Q: The target is a co-chaperone DjlA N-terminal domain-containing protein from Neisseriales, possibly just one domain of it, and the binder is an antibody Fv.

Target: MKTYLPNSPEAAASILSMFLLGNGDAYDDELDAFDRLRVYPLLGLTRKAFIEVFKTYCDNISDEADESGHIRLIDRERAERLFANVTDRKKRIVISALALDLCKADQQIQEGEMALLKHMLACWGLTLADIESEFVRP

Starting design: VH: QVQLVQSGAEVKKPGASVKVSCKAFGYNFDFIFIHWVRQAPGQGLEWVGWIIPLEGVTNYAQKFQGRVTMTRDTSISTAYMELSRLRSDDTAVYYCARELILTTWFDIWGQGTMVTVSS VL: DIQMTQSPSSVSASVGDRVTIACRASESIENFLNWYQQRPGKAPQLLIYAASRLVSGVPSRFSGSGSGTDFTLTINSLQPEDFATYYCQQEYGLFDTFGGGTKLEIK

Modelled complex:
């Protein structure tokens, strides 16, 4: 698994790549939604740079296939390594808000993604209330 | 109380530059976009661009590329717009406006800064 | 760039009237359309977001409808405080754009 600089835009994009894969086959739709919500500049990336991180992530987990060809899309140890690479609280809050938005996009897959989100928040010492307090809607 | 407070009116000569400030109160400055919108006397609203205070990333309308610079100072929750090589048709009220991340609308506007470019 | 065409440019109406303002986008913007009210000498204020969602505290006589390219702001039972200029705005494309505005004058 490629490791990016701590707190880098690419470190954030790797975490979001894990949530994108958990969201099912609608990758292109979510990447287009990210454009409309201006997610890429919010992370400090271009769309192209984000997609390169996403492709690298997918390649890396494909290399983790067992001898039967099975790949775990969500793996606790992998996830915890990614979470540890982001230590800045402001970046953690942004990533958590984006991950929550991704989790709300699906019905059935949401259960696995919600579990991953809750685990991330626990690893970072954050609650959903912490995320909501920073993000105010009209 | 959540609000944006802008610097005072400016009078400039053609060819000069102007720098307008926009100070944020009552919320986290890092989780927003700050937009700049201008309005010439008797005319409509014209979008100038935005800055993301968290990363300092900017996006400018094509018309203003090369003449506008948007910056911020996160330690004082303030965004800035500098417009150079001023012309008389840059005379306008300049507004800053807030867009919260993951929305697509401006929910809070500054009071506006009148910039007059004459003679 | 997405062009926003707003009509009419001005309208004169009486208290109690129903007023309709149109906004057309040059290409589909889904529901990424907002409506702002600007009273004379004041900054604009958001009335409606996502084409049809009313901001908390905005009177229910205001409503928005439409999706894609054609959008409408309706004011039912016009009140004296509704005398203002109204702007539509899209945030779908790379660059934001506003409609030209509709000035509402009370007879």

Where is the site?

A: It spans helices and loops around target residues 36–44, 90–101 and 134–138. Numbering runs sequentially along each chain, not by an antibody scheme. All structures and binding outcomes here are computed predictions, not laboratory measurements.

Q: The first step is light-chain Glu91→Ser, replacing a glutamate that forms a salt bridge with target Arg38. What happens?

A: Predicted affinity is higher, and this becomes the current lead. The serine only grazes target Arg36 and Arg38. Heavy-chain Glu99 and Thr104 gain contacts with target Arg38 and Leu37 respectively, while heavy-chain Leu54 and light-chain Gly93 lose contacts. A small, neutral residue may fit better here, especially as light-chain Asp96 already offers that arginine a negative charge.

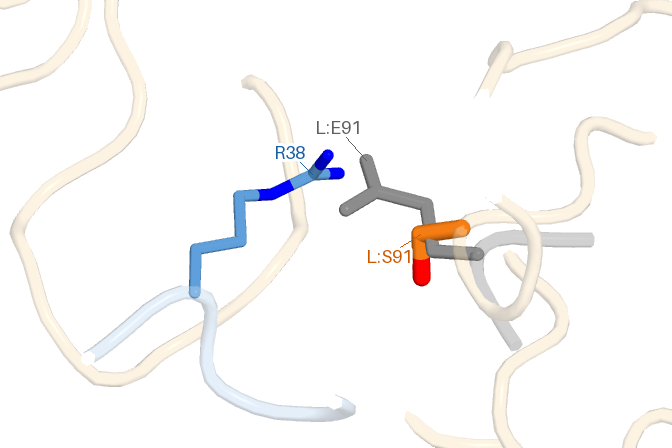
Light-chain Glu91→Ser beside target Arg38, with the old side chain gray, the new one orange and the target blue. Throughout, dashed lines are the polar contacts of just the one model drawn; only those that persist from model to model count as bonds in the text.

Q: Light-chain Glu30 has no stable target contact in the current lead. What about Glu30→Asp?

A: It scores about the same and is not kept. Aspartate makes no lasting contact either, so shortening the side chain probably matters little.

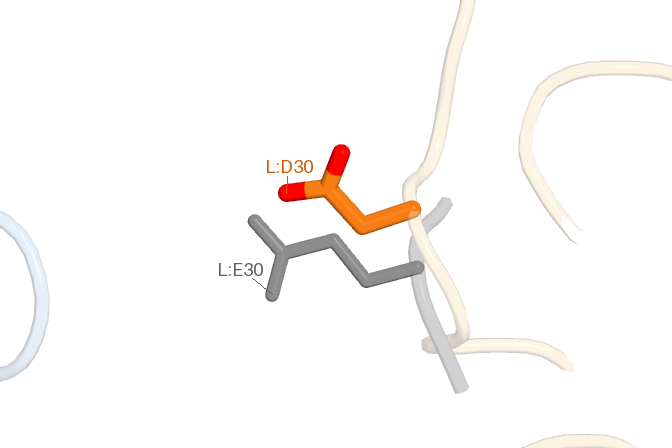
Light-chain Glu30→Asp, with no target residue near enough to draw.

Q: And light-chain Ser91→Asp, where the serine brushes target Arg36 and Arg38?

A: That scores far below the current lead. Aspartate likewise only brushes the arginines. Heavy-chain Glu55 and Val57 lose their packing around target Pro41, Leu43 and Gly44, though heavy-chain Leu100 reaches target Val136. With both acids trailing serine, negative charge seems unwelcome here despite the nearby arginines.

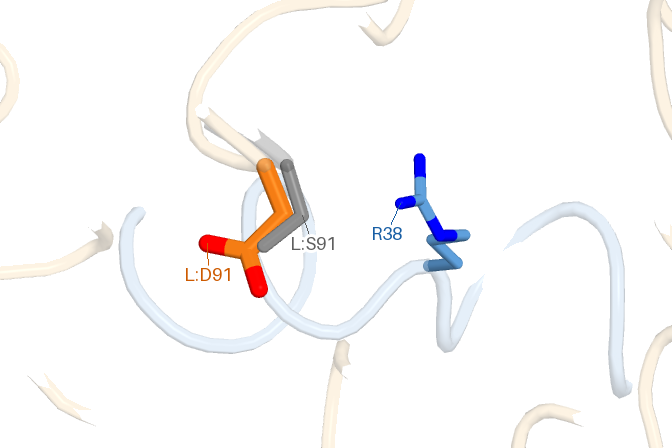
Light-chain Ser91→Asp beside target Arg38.

Q: How does light-chain Ser91→Trp fare at the edge of those same arginines?

A: Predicted affinity is far lower, so serine stays. The complex cannot be placed reliably, leaving no contacts to explain the result, though the large ring may be hard to accommodate.

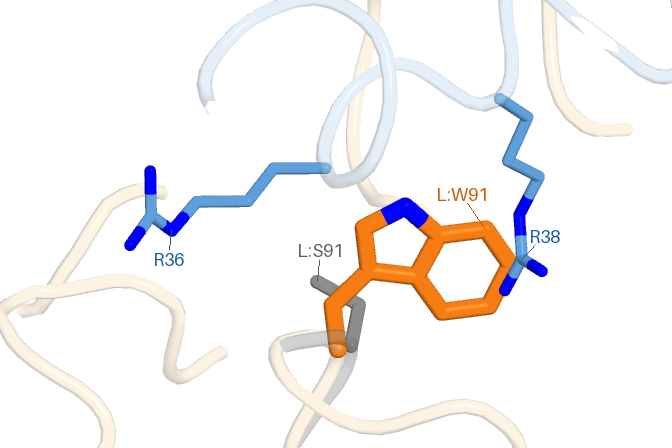
Light-chain Ser91→Trp with target Arg36 and Arg38.

Q: Heavy-chain Glu55 rests against target Leu43 and Gly44 and forms a salt bridge with target Lys91. What does Glu55→Asn do?

A: It scores above the current lead and is carried forward. Asparagine hydrogen-bonds to the backbone of target Pro41 and Leu42, and heavy-chain Leu54 again meets target Lys90. An amide can donate hydrogen bonds where a carboxylate cannot, which likely suits this stretch of backbone.

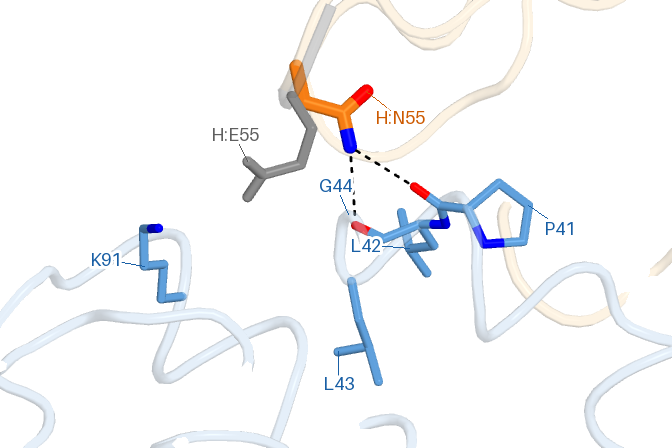
Heavy-chain Glu55→Asn with target Pro41, Leu42, Leu43, Gly44 and Lys91.

Q: Light-chain Phe32 and Tyr92 both lie against target Arg36. What follows from Phe32→Leu together with Tyr92→Asn?

A: Predicted affinity is essentially unchanged, and the current lead stands. Leucine still contacts target Arg36, while asparagine only skims it and target Asp35. Light-chain Ser91 gains a hydrogen bond to target Arg38, perhaps offsetting the lost packing.

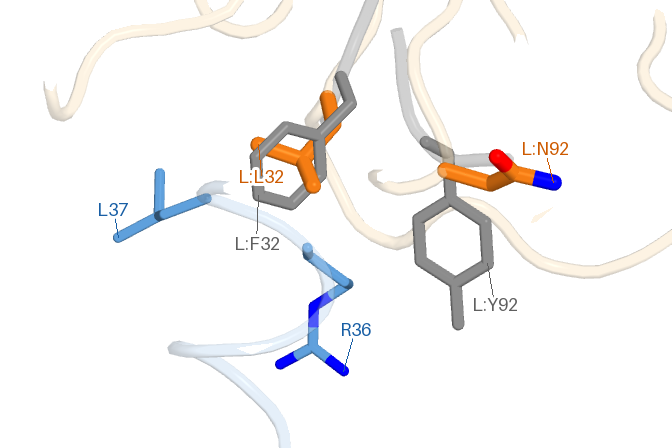
Light-chain Phe32→Leu and Tyr92→Asn with target Arg36 and Leu37.

Q: In CDR-H3, heavy-chain Leu102 nestles against target Leu37, Ala97 and Leu98. What about Leu102→Gly?

A: The variant scores below the current lead and is dropped. Only a faint contact with target Leu37 remains. Glycine probably leaves this hydrophobic patch uncovered, and it may also loosen the loop.

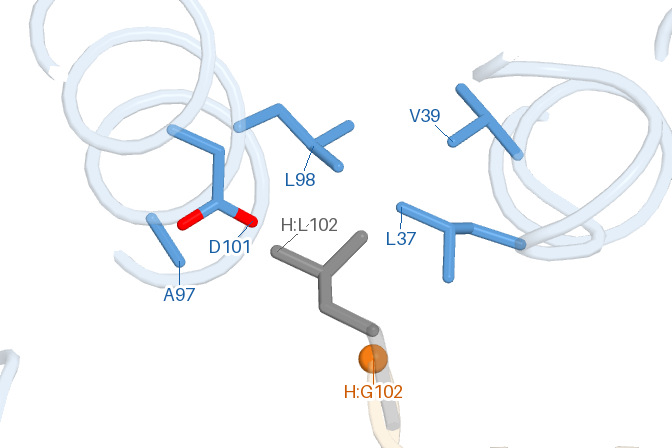
Heavy-chain Leu102→Gly with target Leu37, Val39, Ala97, Leu98 and Asp101.

Q: The next step pairs heavy-chain Phe31→Gln and Glu99→Trp. The phenylalanine touches target Lys90, Ile93, Val94, Glu134 and Phe135, and the glutamate forms a salt bridge with target Arg38. What is the result?

A: Predicted affinity is lower, so neither is kept. Glutamine retains only target Phe135, and tryptophan leans on target Arg38. Other contacts form with target Arg38 and Pro138, but heavy-chain Leu102 and Thr104 leave target Leu37. Losing the phenylalanine's broad packing is a plausible cause, though the two changes cannot be separated.

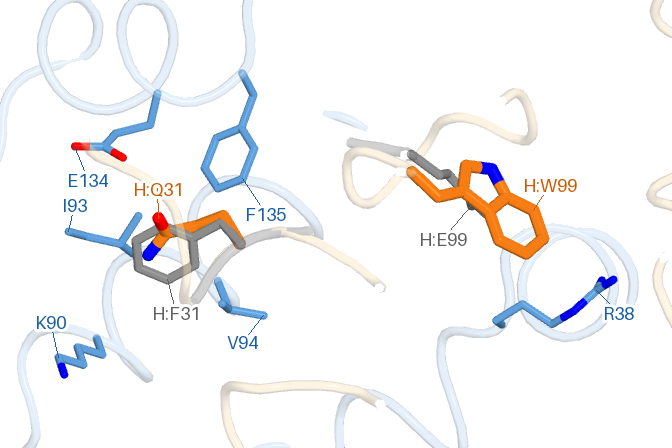
Heavy-chain Phe31→Gln and Glu99→Trp with target Arg38, Lys90, Ile93, Val94, Glu134 and Phe135.

Q: What of heavy-chain Glu99→Arg with Ile101→Tyr? The glutamate pairs with target Arg38, and the isoleucine sits against target Leu42 and Phe135.

A: Together they score far below the current lead and are set aside. No dependable arrangement emerges, so contacts offer no explanation. Repulsion from target Arg38 or crowding by the tyrosine could contribute.

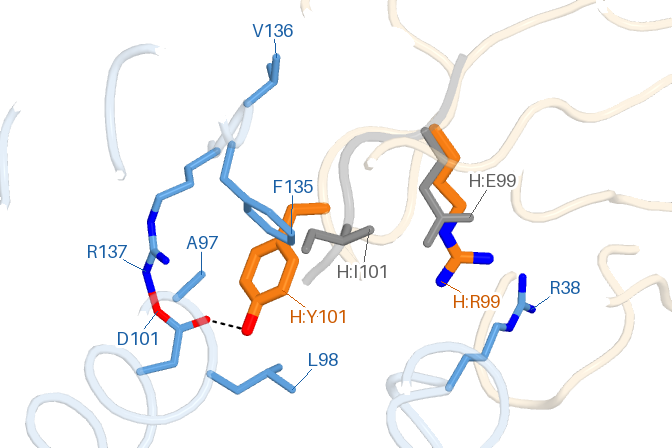
Heavy-chain Glu99→Arg and Ile101→Tyr with target residues including Arg38, Leu98, Phe135 and Val136.

Q: Light-chain Ser91 still lightly touches target Arg36 and Arg38. How does Ser91→Trp do with heavy-chain Asn55 present?

A: Predicted affinity is again far lower, and serine remains. This time tryptophan settles against target Arg36, which alone does not explain the drop. Taken together, the variants suggest this position prefers something small and uncharged.

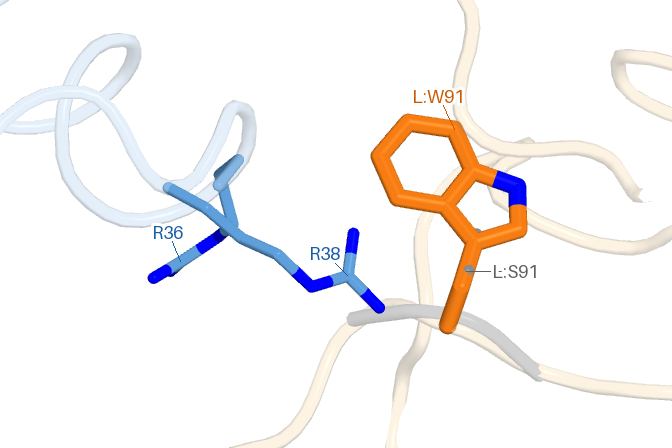
Light-chain Ser91→Trp beside target Arg36 and Arg38.

Q: Now heavy-chain Glu99→Asn comes with light-chain Val55→Gln. The glutamate has its salt bridge to target Arg38, and the valine contacts target Pro138. How does the pair compare?

A: It scores above the current lead, and both changes are carried forward. Asparagine holds no stable target contact, and glutamine scarcely reaches target Pro138. Light-chain Gly93 regains a backbone hydrogen bond to target Arg38, while heavy-chain Leu102 loses target Leu37. Removing an acid may let the arginine settle toward the light chain, but neither change can be credited alone.

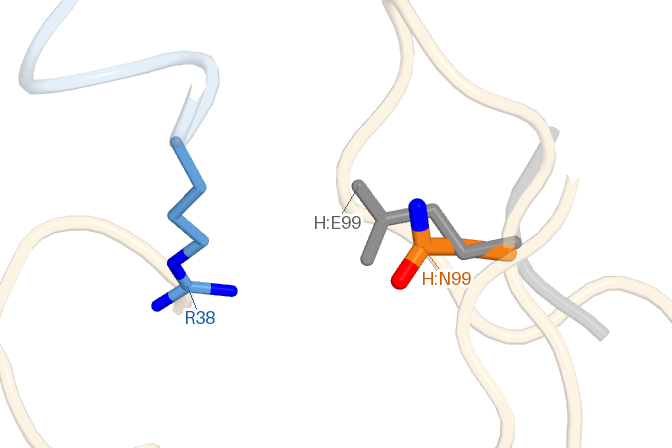
Heavy-chain Glu99→Asn beside target Arg38.

Q: Heavy-chain Ile32 makes no consistent target contact, while light-chain Phe32 lies on target Arg36. What about heavy-chain Ile32→Tyr plus light-chain Phe32→Tyr?

A: The pair scores about level with the current lead and is not adopted. The heavy-chain tyrosine just grazes target Val136, and the light-chain one keeps the contact with target Arg36, so they appear to add little.

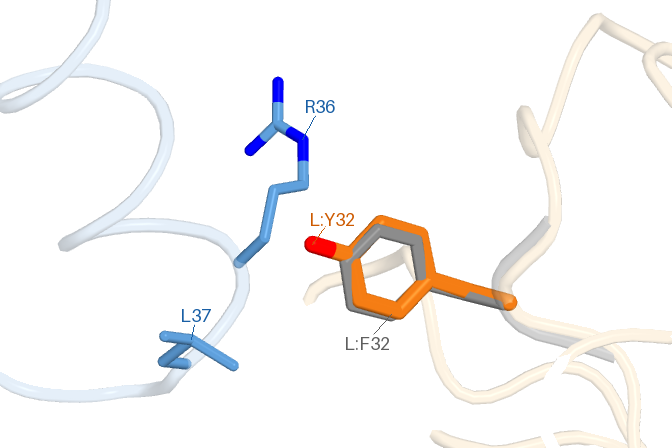
Light-chain Phe32→Tyr with target Arg36 and Leu37.

Q: Heavy-chain Leu102 now contacts target Ala97, Leu98 and Asp101. What does Leu102→Ile do?

A: Predicted affinity holds about steady, and leucine stays. Isoleucine keeps target Ala97 and Asp101 but not Leu98, and light-chain Glu30 gains a salt bridge to target Arg36. Unlike glycine, a similarly sized hydrophobic residue seems to cover the patch adequately.

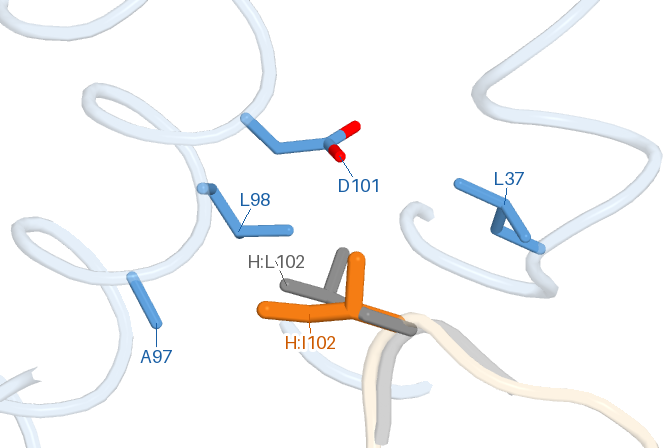
Heavy-chain Leu102→Ile with target Leu37, Ala97, Leu98 and Asp101.

Q: Light-chain Asp96 forms a salt bridge with target Arg38. What happens with Asp96→Lys?

A: It scores below the current lead, so aspartate is retained. Lysine puts a positive charge near target Arg38, and the likely repulsion seems to outweigh a salt bridge gained between light-chain Glu30 and target Arg36.

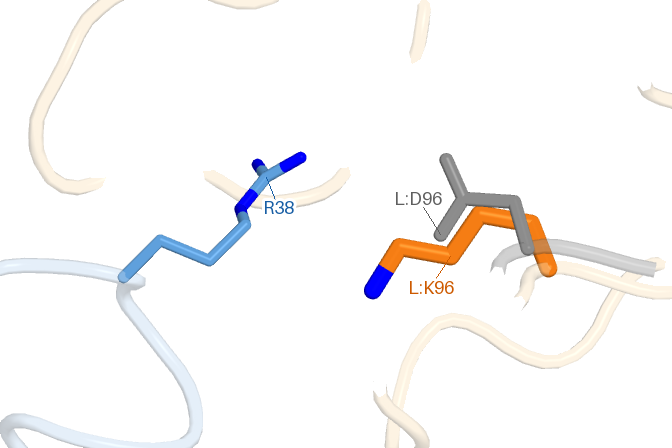
Light-chain Asp96→Lys beside target Arg38.

Q: Which design is best overall?

A: The one carrying heavy-chain Glu55→Asn and Glu99→Asn with light-chain Val55→Gln and Glu91→Ser. Its predicted affinity is far higher than the starting design's, and its interface is modelled with confidence.

Final design: VH: QVQLVQSGAEVKKPGASVKVSCKAFGYNFDFIFIHWVRQAPGQGLEWVGWIIPLNGVTNYAQKFQGRVTMTRDTSISTAYMELSRLRSDDTAVYYCARNLILTTWFDIWGQGTMVTVSS VL: DIQMTQSPSSVSASVGDRVTIACRASESIENFLNWYQQRPGKAPQLLIYAASRLQSGVPSRFSGSGSGTDFTLTINSLQPEDFATYYCQQSYGLFDTFGGGTKLEIK

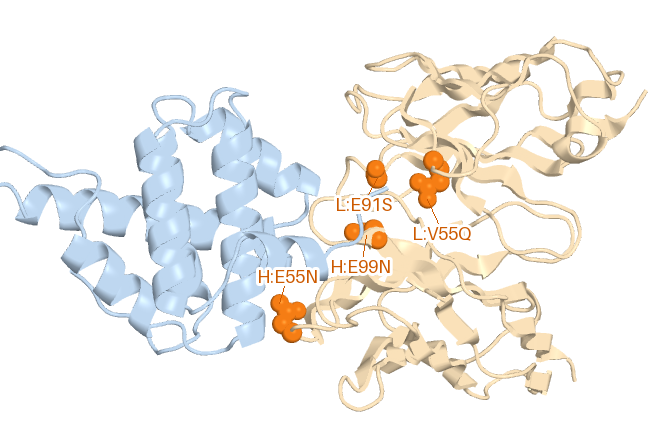
The whole final complex, with the target pale blue, the binder pale orange and side chains that differ from the start as orange spheres.

Q: What does this target want from a binder?

A: Around target Arg38, the predictions favor an acid at light-chain 96 and a small, neutral residue at light-chain 91, with backbone hydrogen bonds from light-chain Ser91 and Gly93. They also favor an amide at heavy-chain 55 for the backbone of target Pro41 and Leu42, and leucine or isoleucine at heavy-chain 102 over target Ala97.

Heavy-chain Phe31 and Ile101 supply hydrophobic packing that looks worth keeping, though neither is changed alone. Likewise, heavy-chain Asn99 and light-chain Gln55 are supported only as a pair. The positions facing target Arg36 are more tolerant. The predictions disfavor an acid or a bulky ring at light-chain 91, a positive charge at light-chain 96, and removing the side chain at heavy-chain 102.